# Round by round: a minibinder for a DUF1398 domain-containing protein

The target is a DUF1398 domain-containing protein from Streptomycetaceae.

Target sequence: MDAIGQLRAALERGAAVRPQVGGFPYLAESLRQAGVTRCRMAVPANAFLYLTEHGDIVVQGEPLVTGFATAPPFDRAALVEALRADQAGRTTFPEFVRGCWDAGIAWYDVDTTARTCTYYGTAGDSYTEDYPAVTLP

Starting binder, the first working design: SELKKILKELKEELKKDKLTSEKLFDLMMKYESPPFAGIVPEGEKVTKEQALKLIDEMLKKEKVNPNDLMRVLRMIFIYFKNNGKIFKIN

A model of the two together, with the target as the first chain:
């Protein structure tokens, strides 16, 4: 199975096994088991770069922002609020992406080995959280 | 001056086949306005020689602006796609 096929299978597995509450760790572990070491998300572009043992892959969604737009100021409290809402199953992914942008997040990075998510603004600000290890069914 | 330093690094790394998808992606995220809107260009085929030539043209300028860098980064991205170094889904 080629790199694209392995990523698709991992994304499908992650979606199938994740609970509505606290589901992200299950998606991330599905990706890790498929050889994804790092995932980077460009918030305004709604685009992912997956660094995998089988090749690097860009997944392009519908851009959140088009044209020249300045990111809002970095707002750690707003970011944490968006994170907790998503972790509680209260937001869809598009709503989460919008919440990140409104909190001043230009991109974020998932390290599947360290189990960390780091959220970056445009002026050098960042915020890092760990996520728990999980066992896939 | 900072942008010229980046262009010199890109030139050497591209010539030596050492430029990573990660560095390319990160630079595009940092210097696109808005950051990373439309990261996957739909352009025609681009050769390594064409990308290196554009870098040399930018380095000859007295001052390089972010749009100049983004033109270079987009050409390199197309080159990477053409050569299977990076894949695209969607």
């Amino acid at each position: 199975m080629d790199a694209i096929g392995q990523l698709r299978a991992a994304l499908e597995r992650g979606a199938a096994v994740r609970p509505q509450v606290g589901g992200f760790p299950y998606l991330a572990e599905s990706l890790r088991q498929a050889g994804v070491t790092r995932c980077r998300m460009a918030v305004p572009a709604n685009a992912f770069l997956y660094l995998t043992e089988h090749g690097d892959i860009v997944v392009q969604g519908e851009p959140l922002v088009t044209g020249f737009a300045t990111a809002p100021p970095f707002d750690r409290a707003a970011l944490v609020e968006a994170l907790r809402a998503d972790q509680a199953g209260r937001t869809t992914f598009p709503e989460f992406v919008r919440g990140c942008w409104d909190a001043g997040i230009a991109w974020y990075d998932v390290d599947t080995t360290a189990r960390t998510c780091t959220y970056y603004g445009t002026a050098g600000d960042s915020y890092t959280e760990d996520y728990p290890a999980v066992t896939l069914p | 001056s900072e942008l010229k330093k980046i262009l010199k690094e890109l030139k050497e790394e591209l010539k030596k086949d050492k430029l990573t998808s990660e560095k390319l992606f990160d630079l595009m995220m940092k210097y696109e306005s808005p950051p990373f809107a439309g990261i996957v260009p739909e352009g025609e085929k681009v050769t390594k020689e064409q990308a290196l030539k554009l870098i040399d043209e930018m380095l000859k300028k007295e001052k390089v602006n972010p749009n100049d860098l983004m033109r270079v980064l987009r050409m390199i991205f197309i080159y990477f796609k053409n050569n299977g170094k990076i894949f695209k889904i969607n």

Every structure below is predicted, and every binding outcome is judged from how those predicted interfaces look; nothing here is measured.

## Helix 2 and the loop that follows it

Round 1 makes the substitutions F25L + M29F + F36N. The binder with F25L + M29F + F36N is predicted to underperform the working design by a wide margin. In the working design, Phe25 on binder helix 2 covers the target's Arg40, Phe48 and Leu49, and Met29, one turn on, covers Ala42 and Trp107. Phe36, in the loop, only grazes Ala42, Ala45 and Ala47. The variant has no trustworthy pose, so its new contacts can't be read. A likely factor is polar Asn36 facing alanines, but the three changes can't be separated. The working design stays as it was.

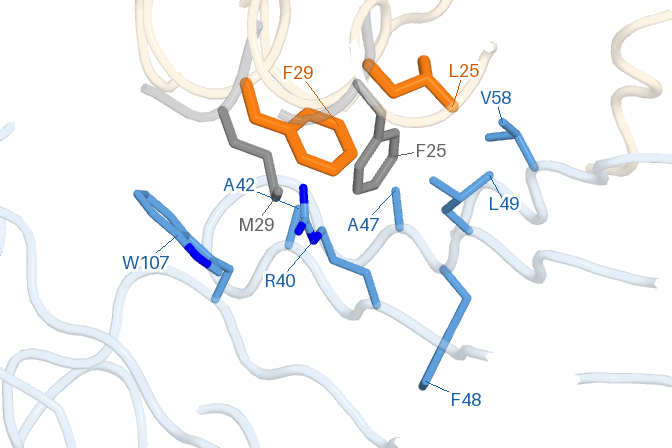
Close-up of F25L and M29F, with the old side chains in gray, the new ones in orange and target residues Arg40, Ala42, Ala47, Phe48, Leu49, Val58 and Trp107 in blue. Each close-up shows one of several predicted models, with close polar atoms joined by dashes; the text follows the consensus of the predictions, so the two can differ.

Round 2 tries E32M + N82E. The E32M + N82E variant is predicted to keep its affinity, about level with the working design. Glu32, in the loop after helix 2, has no steady partner on the target; Met32 settles against the target's Ala42 and Pro44, as a nonpolar side chain plausibly would. Residue 82, on helix 4, touches nothing on the target before or after. Pro35 also picks up Gly67 and Phe68, yet the added contacts bring no predicted benefit. Neither substitution is carried forward.

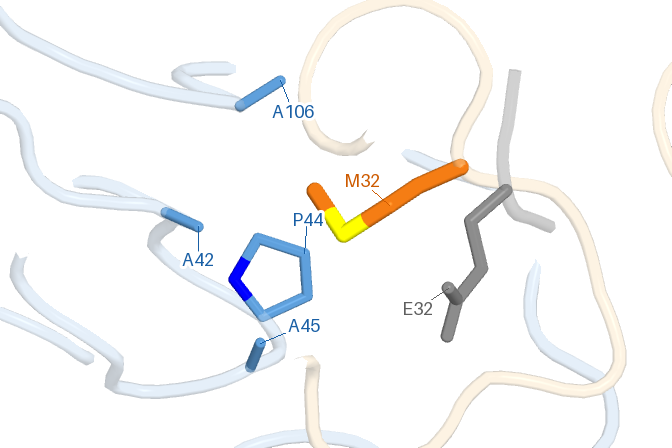
Close-up of E32M beside target residues Ala42, Pro44, Ala45 and Ala106.

Round 3 pairs P34D + F77L. The predicted binding outcome for P34D + F77L, with the working design as the point of comparison, is a loss. Pro34, in the loop, rests on the target's Phe68 and Ala69, and Phe77, on helix 4, rests on Val58. Asp34 and Leu77 both lose those contacts. A charged aspartate probably suits the nonpolar surface at Phe68 poorly, though the pair doesn't show which change costs more. The working design is kept.

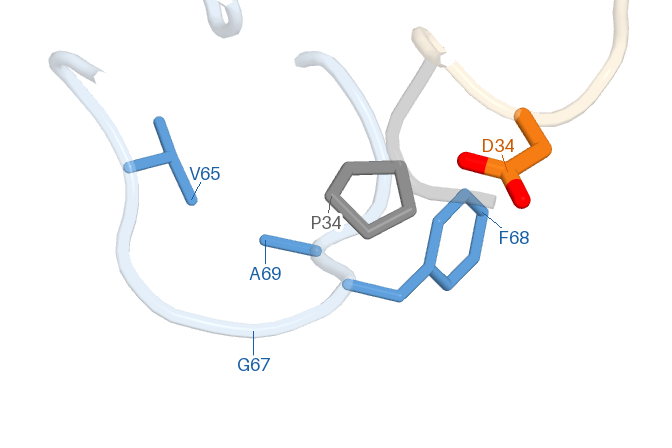
Close-up of P34D beside target residues Val65, Gly67, Phe68 and Ala69.

Round 4 combines E22Q + M29K + N90W. Were the binder to take on E22Q + M29K + N90W, the predicted result would be a large loss of binding. Glu22, on helix 2, forms a salt bridge with the target's Arg40 and also lies on Leu51. Glutamine is close in size but uncharged, so it can't keep that salt bridge. Met29 gives up a nonpolar side chain beside Ala42 and Trp107 for a charged one, while Asn90, at the chain's end, only brushes Gln60. The model offers no reliable pose, and the shares of blame stay unknown. Nothing is carried forward.

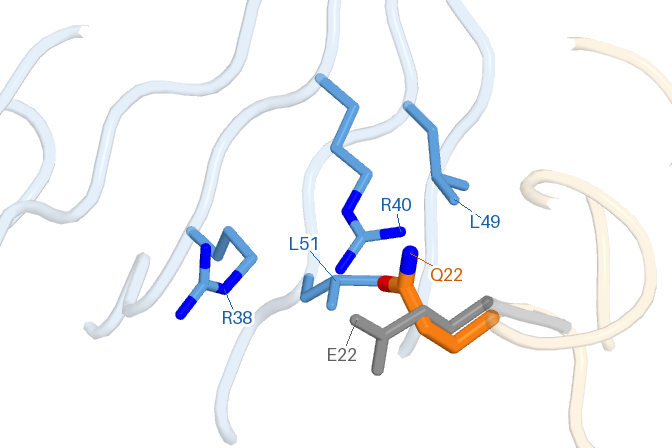
Close-up of E22Q, the variant laid onto the earlier design's pose, with target residues Arg38, Arg40, Leu49 and Leu51.

## The binder strand and its neighbors

Round 5 introduces E22G + G38S + F87W. Owing to E22G + G38S + F87W, the complex is predicted to weaken. Phe87 sits on the binder's strand, covering the target's Ala3, Ile4 and Ile57 while its backbone pairs with Asp56 and Val58. Trp87 reaches Ile4, Leu7, Arg8, Leu11 and Val59, and the pairing moves to Val58 and Gln60 as the whole pose shifts. Gly22 keeps only a backbone hydrogen bond to Asp56, and Ser38 loses a faint touch on Ala45. The missing charge at 22 may matter, since the salt bridge with Arg40 goes with it. The working design is unchanged.

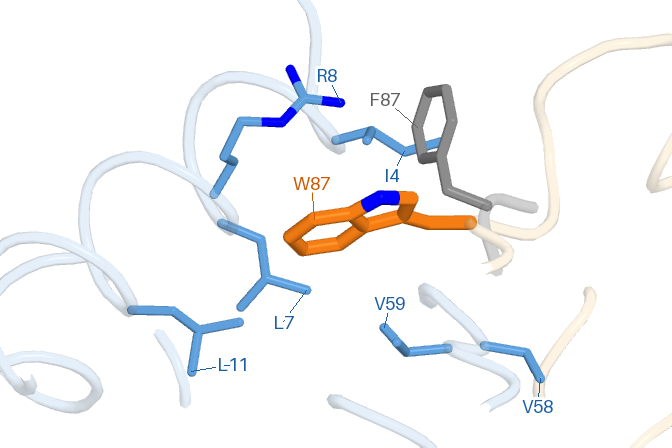
Close-up of F87W, the old binder laid onto the new pose, with target residues Ile4, Leu7, Arg8, Leu11, Val58 and Val59.

Round 6 tests F25Q + V40F. Binding of this binder to the target, given F25Q + V40F, is predicted to drop sharply. Phe25 again starts against the target's Arg40, Phe48 and Leu49, and Val40, in the loop before helix 3, against Val58 and Gln60. With both replaced, the prediction no longer commits to one arrangement. Glutamine is polar and lacks an aromatic ring, which probably suits Phe48 and Leu49 less well; the effect of the larger Phe40 can't be told apart. Both changes are dropped.

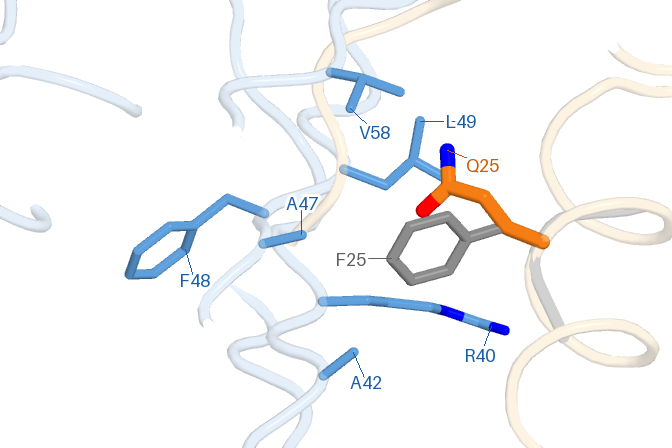
Close-up of F25Q, the variant laid onto the earlier design's pose, with target residues Arg40, Ala42, Ala47, Phe48, Leu49 and Val58.

Round 7 makes P34Q + K88M. The binder with P34Q + K88M is predicted to outbind the working design. Gln34 leaves the target's Phe68 and Ala69 and lies against Pro63. On the strand, Lys88 and Met88 alike only graze the target, near Val58. Elsewhere, Met29 gains Ala47, and the side chain of Ser33 gains a hydrogen bond to the backbone of Gly67. Nonpolar methionine may suit Val58 better than lysine does, but the pair shares the credit. Both substitutions enter the working design.

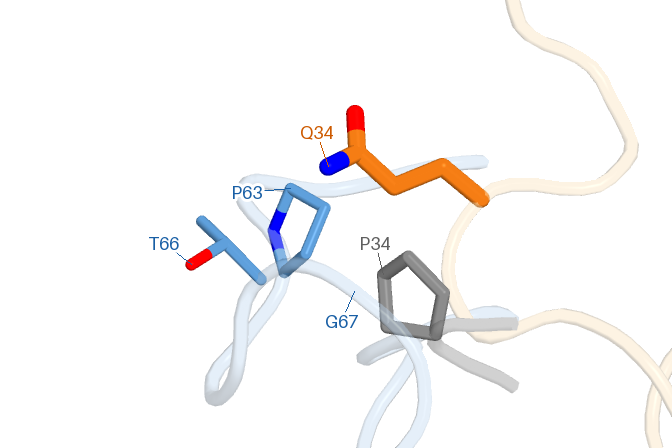
Close-up of P34Q, the old binder laid onto the new pose, with target residues Pro63, Thr66 and Gly67.

Round 8 puts E32M + Q34P + F87S into that design. The E32M + Q34P + F87S variant is predicted to gain affinity. Met32 now skims the target's Phe68, and the restored Pro34 covers Ala45 as well as Pro63. Ser87 gives up Ala3 and Ile57 but keeps Ile4 and both backbone hydrogen bonds, to Asp56 and Val58. The smaller side chain evidently doesn't disturb the strand pairing, which may be why losing an aromatic ring is tolerated here. Ser33 gains packing on Gly67 and Phe68, while Glu22 no longer packs on Arg40. No single change earns the credit, and all three are carried forward.

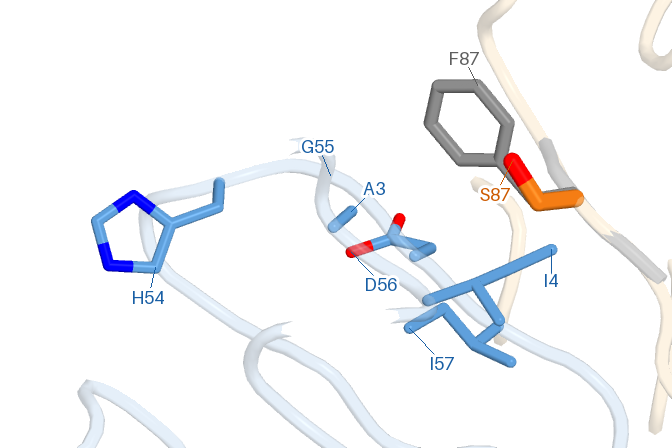
Close-up of F87S beside target residues Ala3, Ile4, His54, Gly55, Asp56 and Ile57.

Round 9 tries E22I + D26E + I86K. The predicted binding outcome for E22I + D26E + I86K, with the working design as the point of comparison, is a heavy loss. Here Glu22 bridges to the target's Arg38 and Arg40, and Asp26, one turn along helix 2, also pairs with Arg40. Ile22 has no charge to offer those arginines, a probable weakness. Glu26 keeps its charge on a longer side chain, and Lys86 replaces a nonpolar residue that brushes Asp56 and Val58. No dependable pose emerges to sort out the three. The working design holds.

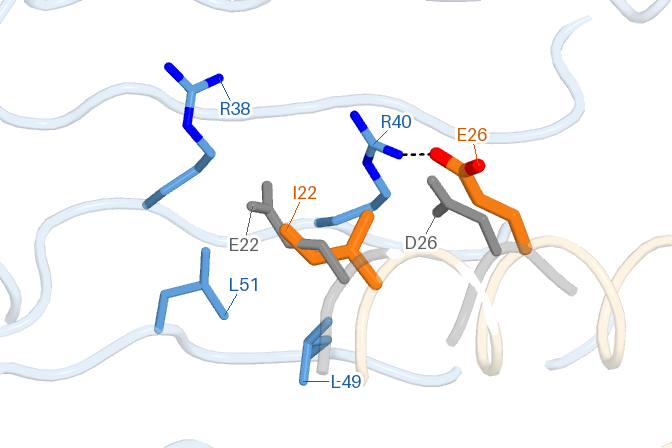
Close-up of E22I and D26E beside target residues Arg38, Arg40, Leu49 and Leu51.

## Loop edges, strand and helix 4

Round 10 makes P35L + K85D. Were the binder to take on P35L + K85D, a large loss of binding would be expected. Pro35, in the loop, lies against the target's Gln60 and Pro63; Leu35 merely grazes Gly67. Residue 85, just before the strand, stays at the edge of Asp56, where an aspartate puts like charges near each other, a plausible penalty. Met29 also loses Trp107, and Ser33 loses its hold on Gly67. The two substitutions can't be weighed separately, and neither is kept.

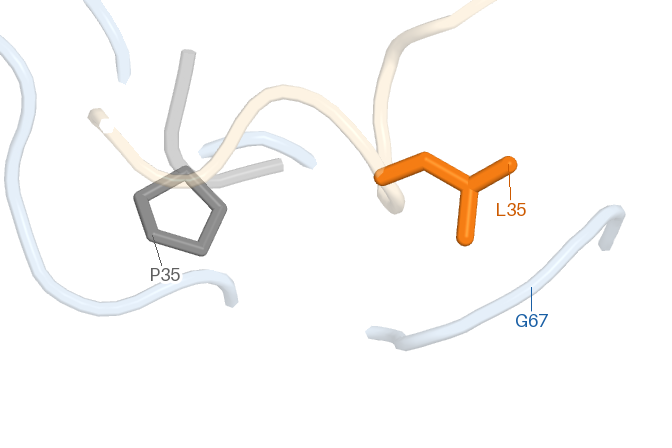
Close-up of P35L, the old binder laid onto the new pose, with target residue Gly67.

Round 11 removes two hydroxyls with Y31F + S87A. Owing to Y31F + S87A, the complex is predicted to weaken greatly. Yet at the changed positions little moves: residue 31, late in helix 2, still brushes the target's Phe68, and Ala87 keeps Ile4 and the pairing with Asp56 and Val58. The losses lie in the loop, where Ser33 drops its hydrogen bond to Gly67, Pro34 leaves Pro63 and Phe36 leaves Ala45. The contacts don't show why such small changes would cost so much. The working design stays.

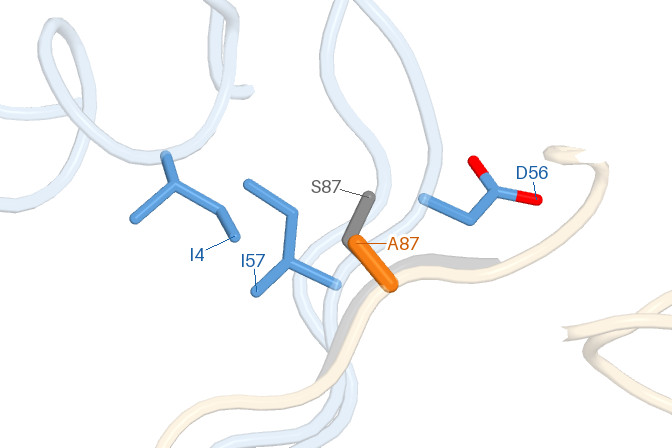
Close-up of S87A beside target residues Ile4, Asp56 and Ile57.

Round 12 is a lone substitution, K81I. Binding of this binder to the target, given K81I, is predicted to rise. Residue 81 is on helix 4, with no steady contact to the target as lysine or as isoleucine. The only listed change is that Ser33 no longer packs on Gly67. The interface therefore doesn't explain the gain, and any cause within the binder itself would be a guess. K81I joins the working design.

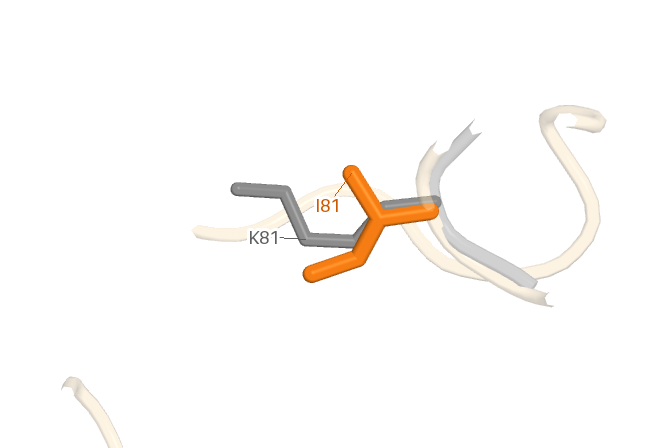
Close-up of K81I, where no target residue is close enough to be drawn.

## Glu22, Met88 and the outlying positions

Round 13 joins E22A + M88K. The binder with E22A + M88K is predicted to underperform the working design badly. Glu22 now lies on the target's Leu51, without a modelled salt bridge; Ala22 makes a backbone hydrogen bond to Arg40 instead. Lys88 still covers Val58 and adds Gln60. The pose shifts, however, and Ser21 loses Leu49 while Phe25 loses Arg40 and Ala42. Removing an acid near arginines may contribute, but this pair doesn't isolate it. Neither is adopted.

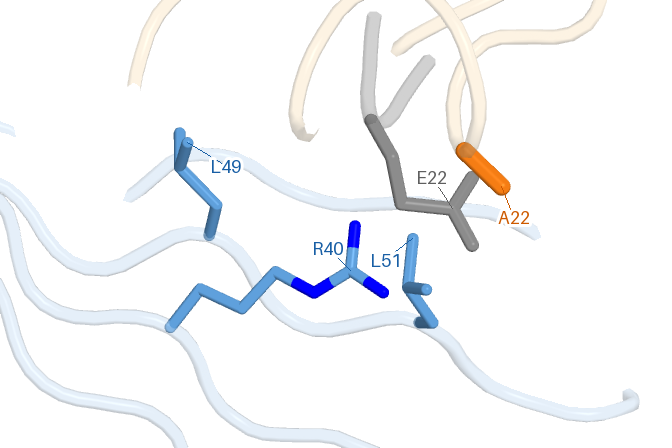
Close-up of E22A beside target residues Arg40, Leu49 and Leu51.

Round 14 makes E22A alone. The E22A variant is predicted to lose affinity, again by a large margin. Ala22 still touches the target's Leu51, so that contact isn't what goes missing. Ser21 lets go of Leu49, and Phe25 of Ala42 and Ala47; Pro35 gains Thr66. With no other substitution present, the loss belongs to position 22, and the likeliest reason is the lost negative charge near Arg38 and Arg40. Glu22 stays.

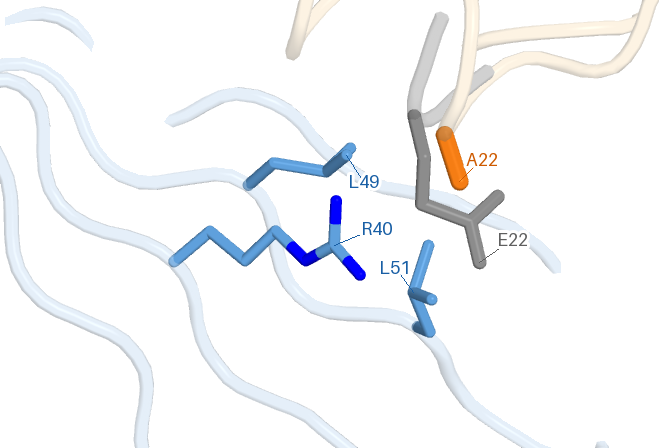
Close-up of E22A, made alone, beside target residues Arg40, Leu49 and Leu51.

Round 15 pairs R74K + M88K. The predicted binding outcome for R74K + M88K, with the working design as the point of comparison, is a large loss. Residue 74, on helix 4, has no steady contact with the target either way, and its charge is unchanged. Met88 covers Val58, whereas Lys88 only skims Ile4, Val58 and Gln60. The pose shifts, with Ser21 and Phe25 again losing ground on Leu49, Ala42 and Ala47. Charged lysine may suit Val58 less well, but the pair leaves that open. The working design is retained.

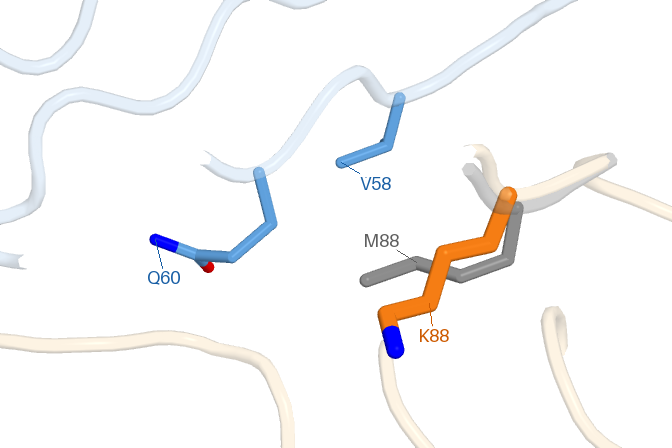
Close-up of M88K, from the pair with R74K, beside target residues Val58 and Gln60.

Round 16 returns to N82E, this time alone. Were the binder to take on N82E, no real change in binding would be expected. Residue 82 points at no part of the target as asparagine or as glutamate, which fits the level result. It isn't carried forward.

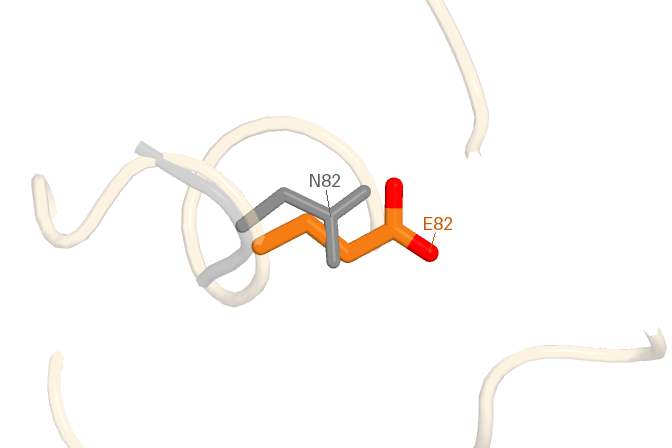
Close-up of N82E, where no target residue is close enough to be drawn.

Round 17 stacks F77L + N82E + M88K. Owing to F77L + N82E + M88K, the complex is predicted to stay about as strong as before. Leu77 loses Phe77's contact with the target's Val58, while Lys88 still covers that valine. The pose shifts: Phe25 leaves Arg40 and Ala42, and Met32 gains Ala42, Pro44 and Ala106. Those gains may offset the losses. The design is no better, so the substitutions are set aside.

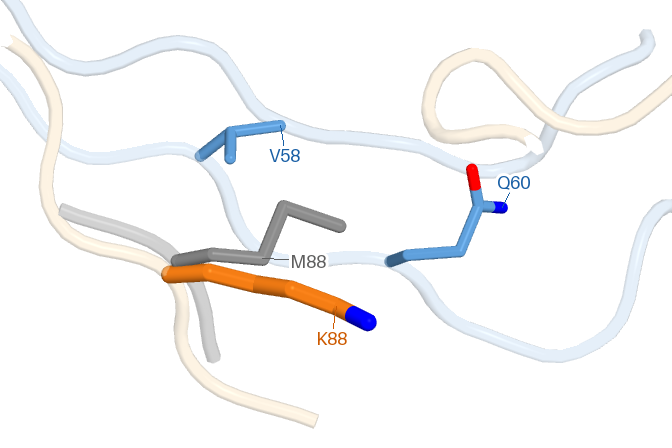
Close-up of M88K, from the trio with F77L and N82E, beside target residues Val58 and Gln60.

Round 18 makes M32R alone. Binding of this binder to the target, given M32R, is predicted to drop. Met32 lightly touches the target's Phe68; Arg32 lightly touches Gly67 instead. Ser33 gains hydrogen bonds to Val65 and Gly67 but leaves Phe68, and Pro34 trades Ala45 for Thr66. A charged side chain is probably a poorer neighbor for Phe68 than methionine. Met32 remains.

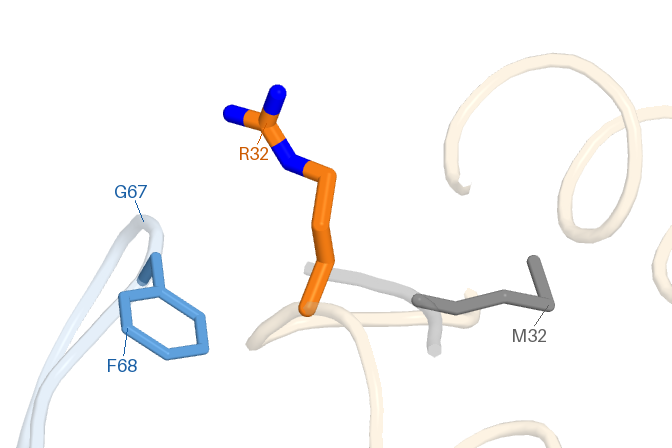
Close-up of M32R beside target residues Gly67 and Phe68.

## The finished complex

The best design overall is the one reached in round 12: the starting binder plus E32M + K81I + F87S + K88M, with proline at 34 as at the outset. It is predicted to bind far better than the start.

Final binder: SELKKILKELKEELKKDKLTSEKLFDLMMKYMSPPFAGIVPEGEKVTKEQALKLIDEMLKKEKVNPNDLMRVLRMIFIYFINNGKISMIN

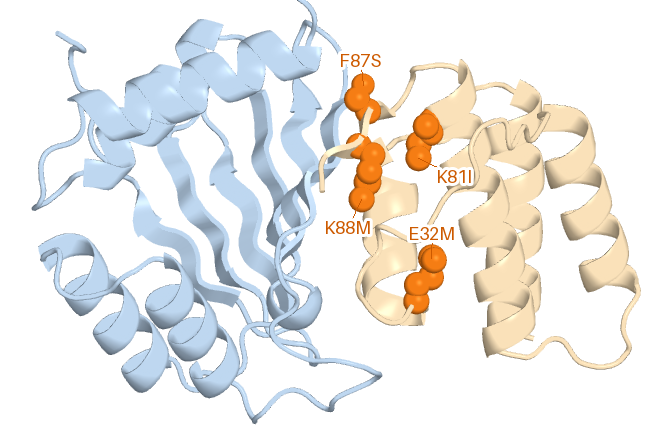
The whole final complex, with the target in pale blue, the binder in pale orange and the side chains that differ from the start as orange spheres.

## What this target wants from a binder

The predictions favor an acid at position 22, near the target's Arg38 and Arg40. Gln, Gly, Ile and Ala all accompany losses there, and alanine does so alone. Asp26, paired with Arg40, is best left in place, though its only replacement came in company.

Position 25 appears to want a large aromatic against Phe48 and Leu49, and position 29 a flexible nonpolar side chain by Ala42 and Trp107; both lessons come from combined changes. In the loop, methionine at 32 is favored over arginine. Proline serves well at 34 and 35, glutamine is workable at 34, and aspartate at 34 is a risk.

On the strand, backbone pairing with Asp56, Val58 and Gln60 seems to matter more than bulk at 87, where serine does well and both tryptophan and alanine appear in losing combinations. Position 88 is less settled: methionine is in the best design, but lysine also appears in a variant that holds level. Away from the target, 82 is indifferent and 81 favors isoleucine for reasons the contacts don't reveal.

Above all, avoid removing the negative charge at 22, and be wary of placing new charges against the nonpolar surface around Phe68.